User: How can a minibinder cover exposed hydrophobic side chains on a sheet while satisfying the acidic groups around them? The target is the SSB domain of Chlorobaculum tepidum single-stranded DNA-binding protein 1.

Target: LNKVMLIGHLGNDPERRETASGQSVVNFTLATSEGFKDSSGNLQERTEWHRIVAWGKLADICSQYLKKGRQVYIEGRLQTRSWDDNKTGDKKYATEIVCTDMQMLG

Starting binder: SISFEEVPPRAQEKIRTLVQVYMILRRKKGMSADEAMAQILNMGRNMGLSDEELAVLARAMREQ

Folding the sequences together gives this model.
């Protein structure tokens, strides 16, 4: 099972582009807030940032309706991609969430 | 237990949002009430809701 469920706010307007085959893809960041107690017992809040990618029809919907600051429910799967760094040759990794469902909240 | 109106405004917003997602899970995704409630309560705890505020959330979900 590979399933992610997030409630958060967009960090940027979706960046829509097309692949060489003409398929729509969109990228945006999503901020989620988490609560925890620190060593003194005080409640603190931490923001986690997620990279969201959506394809096809869902990409078009996200591009059309979403803007920075919009609160959404995102369902998707984790996907890690890798590449060689052009400057150093080191292997680099990025974990993204491939969006399978998006619901505007608010 | 306290009423929703006695919950601080920021927590009220979180609870309202979580009930909305609960209804998405139940109606659009077909999730059972027990599973949806468990997921939403876990999300609420991770978002910093207190135990008292989680009890308000649970009651709101049961009333749906």
């Amino acid at each position: 099972l590979n399933k992610v469920m997030l409630i958060g706010h967009l960090g940027n307007d979706p960046e829509r582009r097309e692949t060489a085959s003409g398929q729509s893809v969109v990228n945006f960041t999503l901020a989620t807030s988490e609560g925890f107690k620190d060593s003194s017992g005080n409640l603190q809040e931490r923001t986690e940032w997620h990279r969201i990618v959506a394809w096809g029809k869902l990409a078009d919907i996200c591009s059309q309706y979403l803007k920075k600051g919009r609160q959404v429910y995102i369902e998707g799967r984790l996907q890690t991609r890798s590449w060689d760094d052009n400057k150093t040759g080191d292997k680099k990794y990025a974990t993204e969430i491939v969006c399978t469902d998006m619901q505007m909240l608010g | 237990s306290i009423s929703f109106e006695e919950v601080p405004p920021r927590a009220q917003e979180k609870i309202r949002t979580l009930v909305q997602v609960y209804m998405i899970l139940r109606r659009k995704k077909g999730m059972s009430a027990d599973e949806a409630m468990a997921q939403i309560l876990n999300m609420g705890r991770n978002m910093g809701l207190s135990d008292e505020e989680l009890a308000v959330l649970a009651r709101a979900m049961r009333e749906q």

Reply: The binder lays nonpolar residues from two helices against target Met5, Ile7, Tyr73 and Leu105, while basic residues meet target Glu45, Glu75 and Asp101. All structures and binding effects here are computed, not measured.

User: What does Q20F/K28E/K29F do?

Reply: Binder Gln20 contacts target Leu105 and Gly106, Lys28 hydrogen-bonds to target Gln103, and Lys29 forms salt bridges with target Glu75 and Asp101. The variant ranks far below the start. It has no reliable pose, plausibly because positive charge is lost beside an acidic patch.

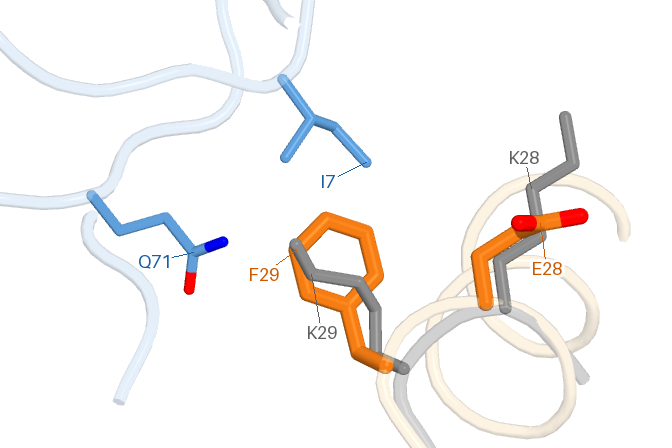
K29F and K28E, old binder overlaid on the new pose, with old side chains gray, new ones orange, and target Ile7 and Gln71 blue. Dashes in these pictures mark polar contacts in a single prediction; the text follows the consensus of the predictions, so the two can differ.

User: And L18Y/I24N/M47S?

Reply: Binder Ile24 rests against target Gln103, Leu18 grazes target Ile7, and Met47 grazes target Ser33 and Gly35. These mutations are expected to hurt. Tyr18 packs against target Ile7 and Asn24 hydrogen-bonds to target Gln103, but binder Gln20 loses its contacts and Val21 leaves target Ile7, probably outweighing those gains.

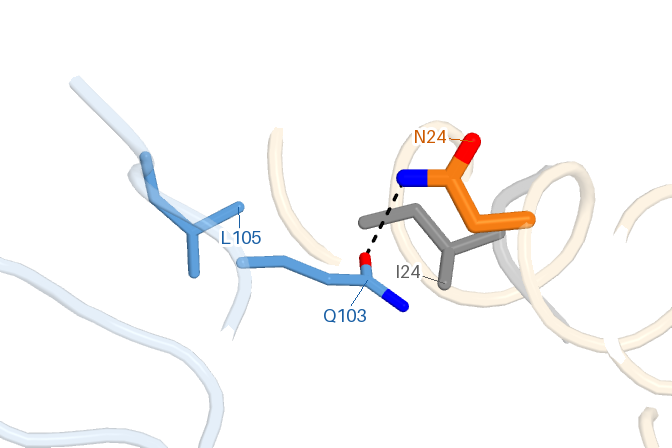
I24N with target Gln103 and Leu105.

User: What about R10N/I24N/M43V?

Reply: Arg10 pairs with target Glu45, Ile24 meets target Gln103, and Met43 covers target Met5 and Ile7. This ranks much lower. Its placement is uncertain; losing a salt bridge and shortening a hydrophobic side chain may both contribute.

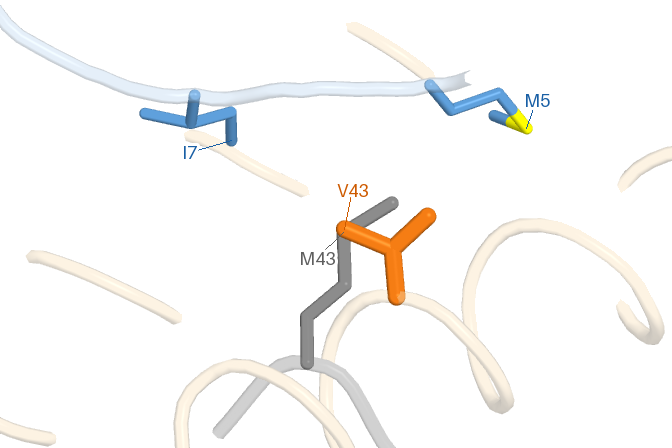
M43V with target Met5 and Ile7.

User: How does K28S/N46Y fare?

Reply: Lys28 hydrogen-bonds to target Gln103, and Asn46 bonds backbone to backbone with target Gly35. The pair ranks lower. No dependable pose emerges, though serine is probably too short to replace lysine's bond.

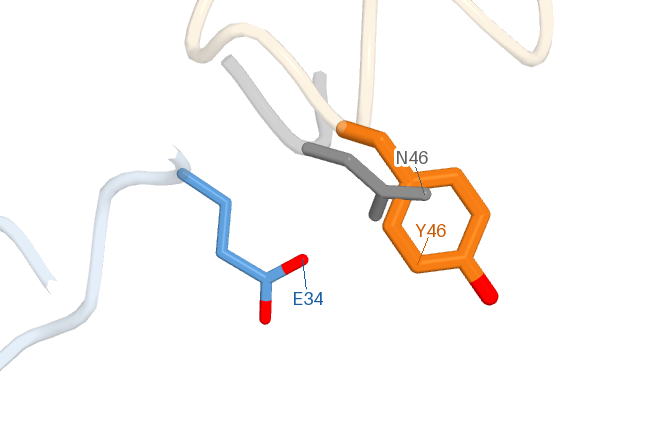
N46Y with target Glu34.

User: And V21F/I24F/L25A?

Reply: Val21 sits against target Ile7, Tyr73 and Leu105, Ile24 against target Gln103, and Leu25 against target Met5 and Tyr73. The change is expected to hurt badly. Contacts are unresolved, but the rings may crowd the interface while alanine leaves a gap.

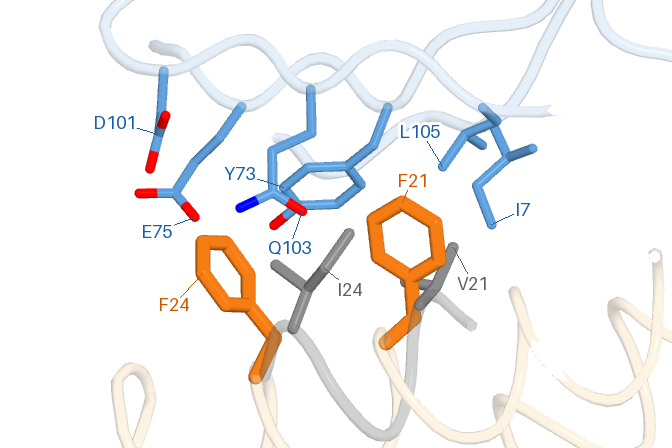
V21F and I24F with target Ile7, Tyr73, Gln103 and Leu105.

User: What happens with Q20W/K29Y/M47H?

Reply: Gln20 meets target Leu105 and Gly106, Lys29 bridges target Glu75 and Asp101, and Met47 brushes target Ser33 and Gly35. The variant ranks far lower. It docks unconvincingly, perhaps partly because tyrosine cannot form lysine's salt bridges.

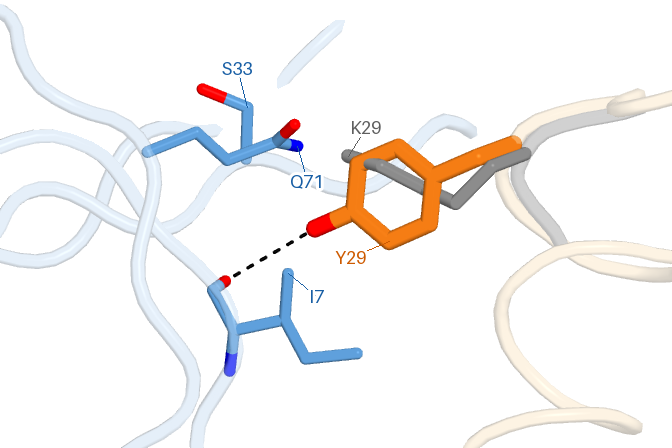
K29Y, old binder overlaid on the new pose, with target Ile7, Ser33 and Gln71.

User: And Q20F/I24R/N46D?

Reply: The original residues contact target Leu105 and Gly106, Gln103, and Gly35, respectively. This also ranks far lower. Without a trustworthy pose, the effects of added bulk and new charges cannot be separated.

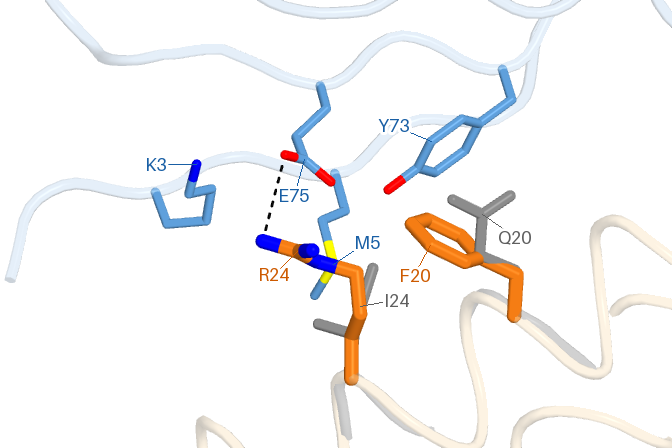
I24R and Q20F, old binder overlaid on the new pose, with target Lys3, Met5, Tyr73 and Glu75.

User: What about Q20E/N46Q?

Reply: Gln20 lies against target Leu105 and hydrogen-bonds to the target's Gly106 backbone; Asn46 shares a backbone bond with target Gly35. The variant ranks higher and becomes the best design so far. Both replacements keep the same contacts, leaving the gain unexplained.

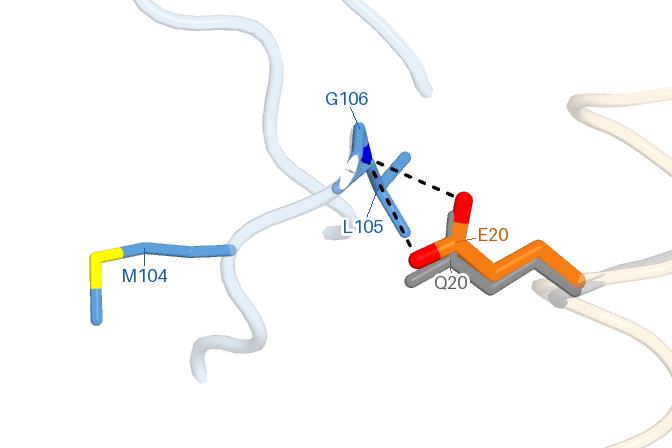
Q20E with target Met104, Leu105 and Gly106.

User: From there, what does E20Q/M47K do?

Reply: Glu20 holds target Leu105 and Gly106, while Met47 skims target Ser33 and Gly35. These mutations are expected to hurt greatly. The pose becomes uncertain. Since the starting binder accommodates Gln20, Lys47 is suspect, though never tested alone.

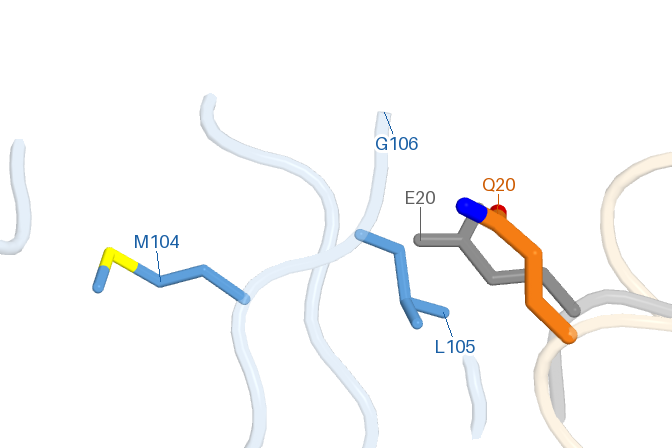
E20Q with target Met104, Leu105 and Gly106.

User: And L18Y/K29E/Q39I?

Reply: Leu18 grazes target Ile7, Lys29 pairs with target Glu75 and Asp101, and Gln39 leans on target Met5. The result ranks far lower. No pose is reliable, but repulsion between Glu29 and those target carboxylates is a likely cause.

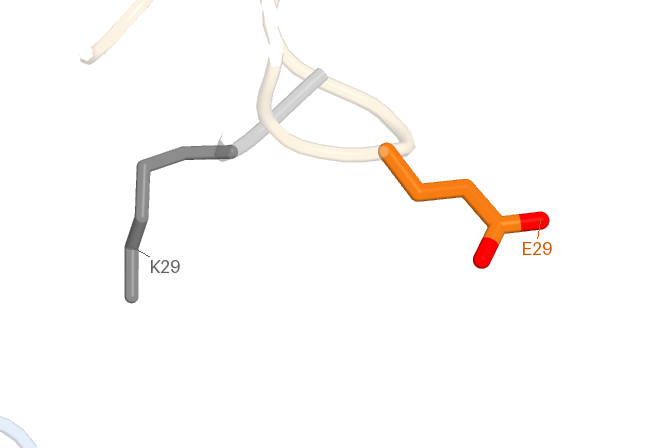
K29E, old binder overlaid on the new pose.

User: How about T17H/Q39F/G48L?

Reply: Thr17 lightly contacts target Ile7, Gln71 and Leu105, Gln39 meets target Met5, and loop residue Gly48 just reaches target Gly35. This ranks much lower. The docking is unclear; there may be too little room for the larger side chains.

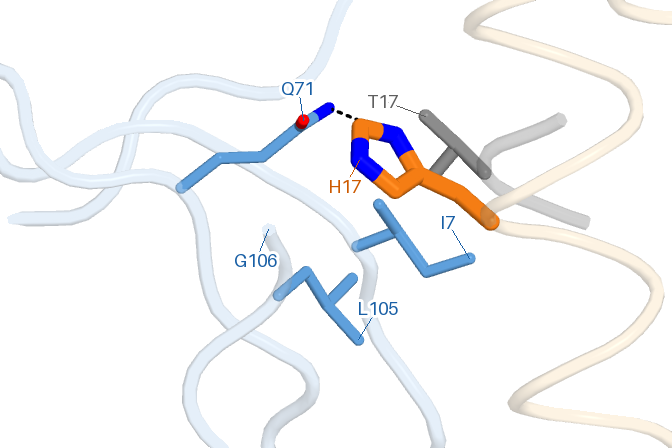
T17H with target Ile7, Gln71, Leu105 and Gly106.

User: What does R16S/M23R/S32D do?

Reply: Binder Arg16 and Met23, in the first helix, and Ser32, in a loop, lack stable target contacts. The variant ranks far lower. The replacements make none either, yet binder Lys14 loses its salt bridge to target Glu45, and Gln46 its bond to target Gly35, suggesting an indirect shift in the helices.

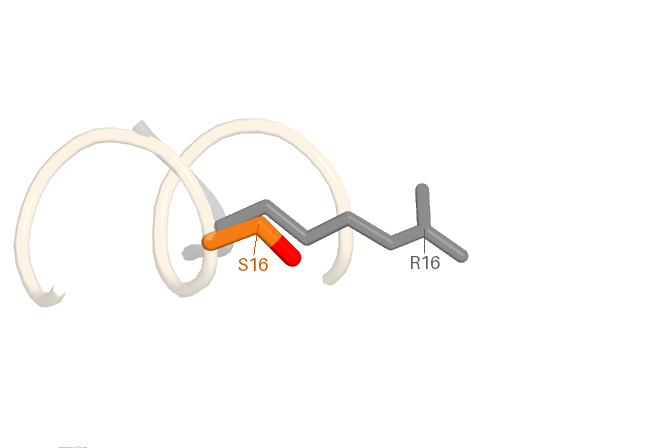
R16S on the binder.

User: And S1D/Q39I/A55G?

Reply: Gln39 rests on target Met5; terminal Ser1 and third-helix Ala55 have no lasting target contact. The combination is expected to help and becomes the best design so far. Ile39 also meets target Met5 and may suit that nonpolar partner better, although its effect is not isolated. Any benefit in the earlier variant containing K29E was presumably overwhelmed.

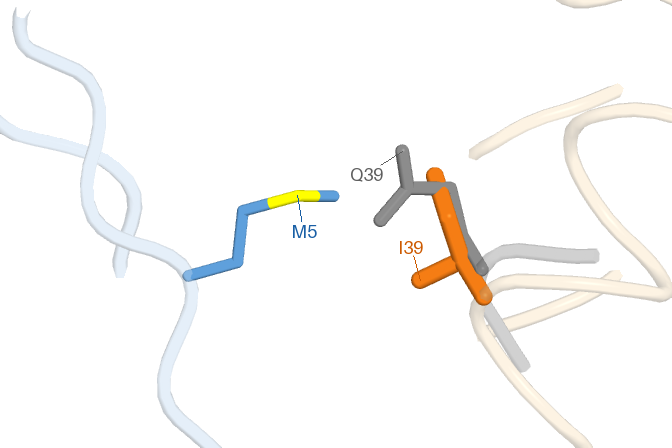
Q39I with target Met5.

User: What about E6D/R27Y/N42Q?

Reply: Binder Glu6 lies in a loop, Arg27 in the first helix and Asn42 in the second, none steadily touching the target. This ranks slightly higher and is carried forward. The new residues also stay clear, so contacts do not explain the small gain.

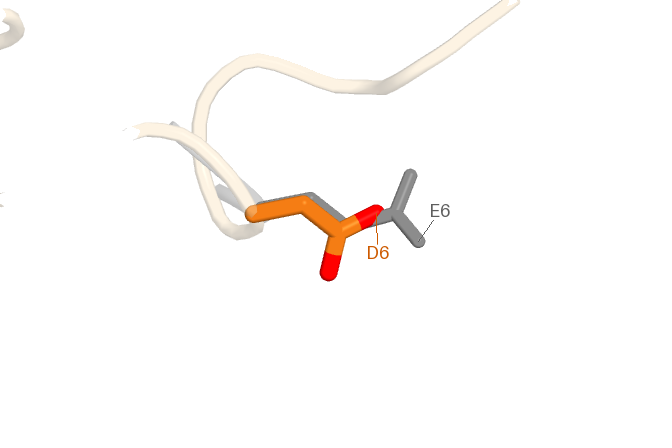
E6D on the binder.

User: How does E20Y/I24M fare?

Reply: Glu20 contacts target Leu105 and Gly106, and Ile24 target Gln103. The pair is expected to hurt substantially. Met24 additionally reaches target Tyr73, while Tyr20 keeps target Leu105 but lacks the Gly106 bond. Binder Arg10 and Lys14 lose target Glu45, and Val21 loses target Ile7, suggesting that the new side chains displace the first helix.

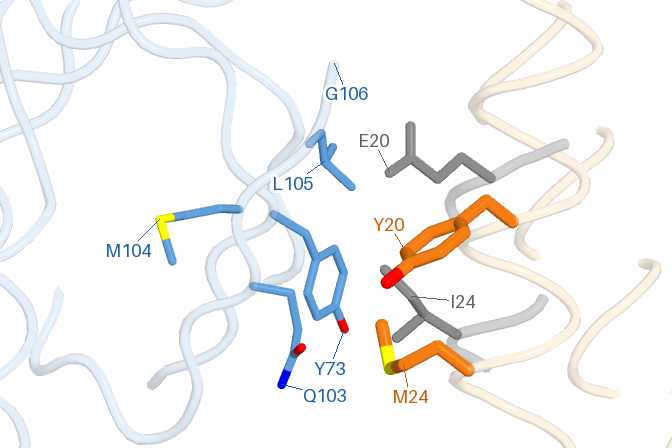
I24M and E20Y with target Tyr73, Gln103, Leu105 and Gly106.

User: And K29F/I39K?

Reply: Lys29 bridges target Glu75 and Asp101, and Ile39 covers target Met5. This ranks far lower. There is no credible pose, probably because both mutations mismatch their partners, offering a ring to acids and a charge to methionine.

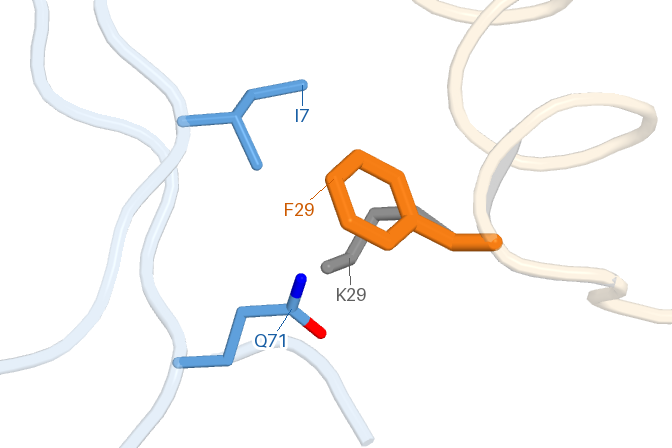
K29F, old binder overlaid on the new pose, with target Ile7 and Gln71.

User: Which design is best overall?

Reply: The one carrying S1D/E6D/Q20E/R27Y/Q39I/N42Q/N46Q/A55G ranks far above the start and has a confidently predicted interface.

Its sequence: DISFEDVPPRAQEKIRTLVEVYMILRYKKGMSADEAMAIILQMGRQMGLSDEELGVLARAMREQ

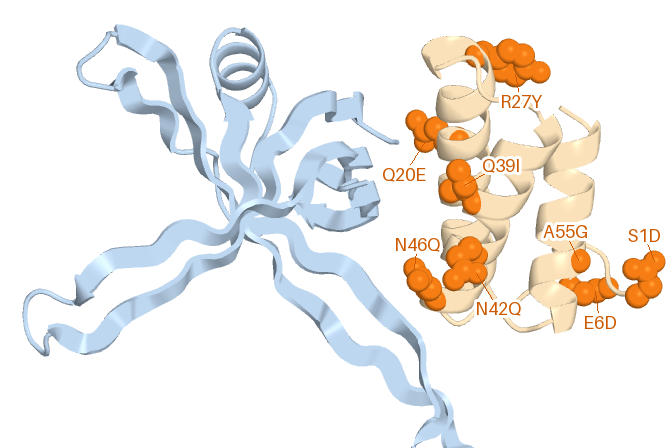
The final complex, with the target pale blue, the binder pale orange and the mutated side chains as orange spheres.

User: What does this target want from a binder?

Reply: The predictions favor aliphatic side chains at the center: binder Val21, Leu25, Ile39 and Met43 over target Met5, Ile7, Tyr73 and Leu105, with binder Ile24 against target Gln103.

Around them, they favor basic binder residues: Arg10 and Lys14 for target Glu45, Lys28 for target Gln103, and Lys29 for target Glu75 and Asp101. Binder Glu20 and Gln46 hydrogen-bond to the target backbone at Gly106 and Gly35, with Gln46 using its own backbone.

They disfavor aromatics at binder position 20, replacing Lys29, and swapping Ile24 or Met47 for the residues tried, although these lessons all come from combined mutations. Even changes outside the interface can weaken predicted binding, and an added contact is not expected to help if it costs several existing ones.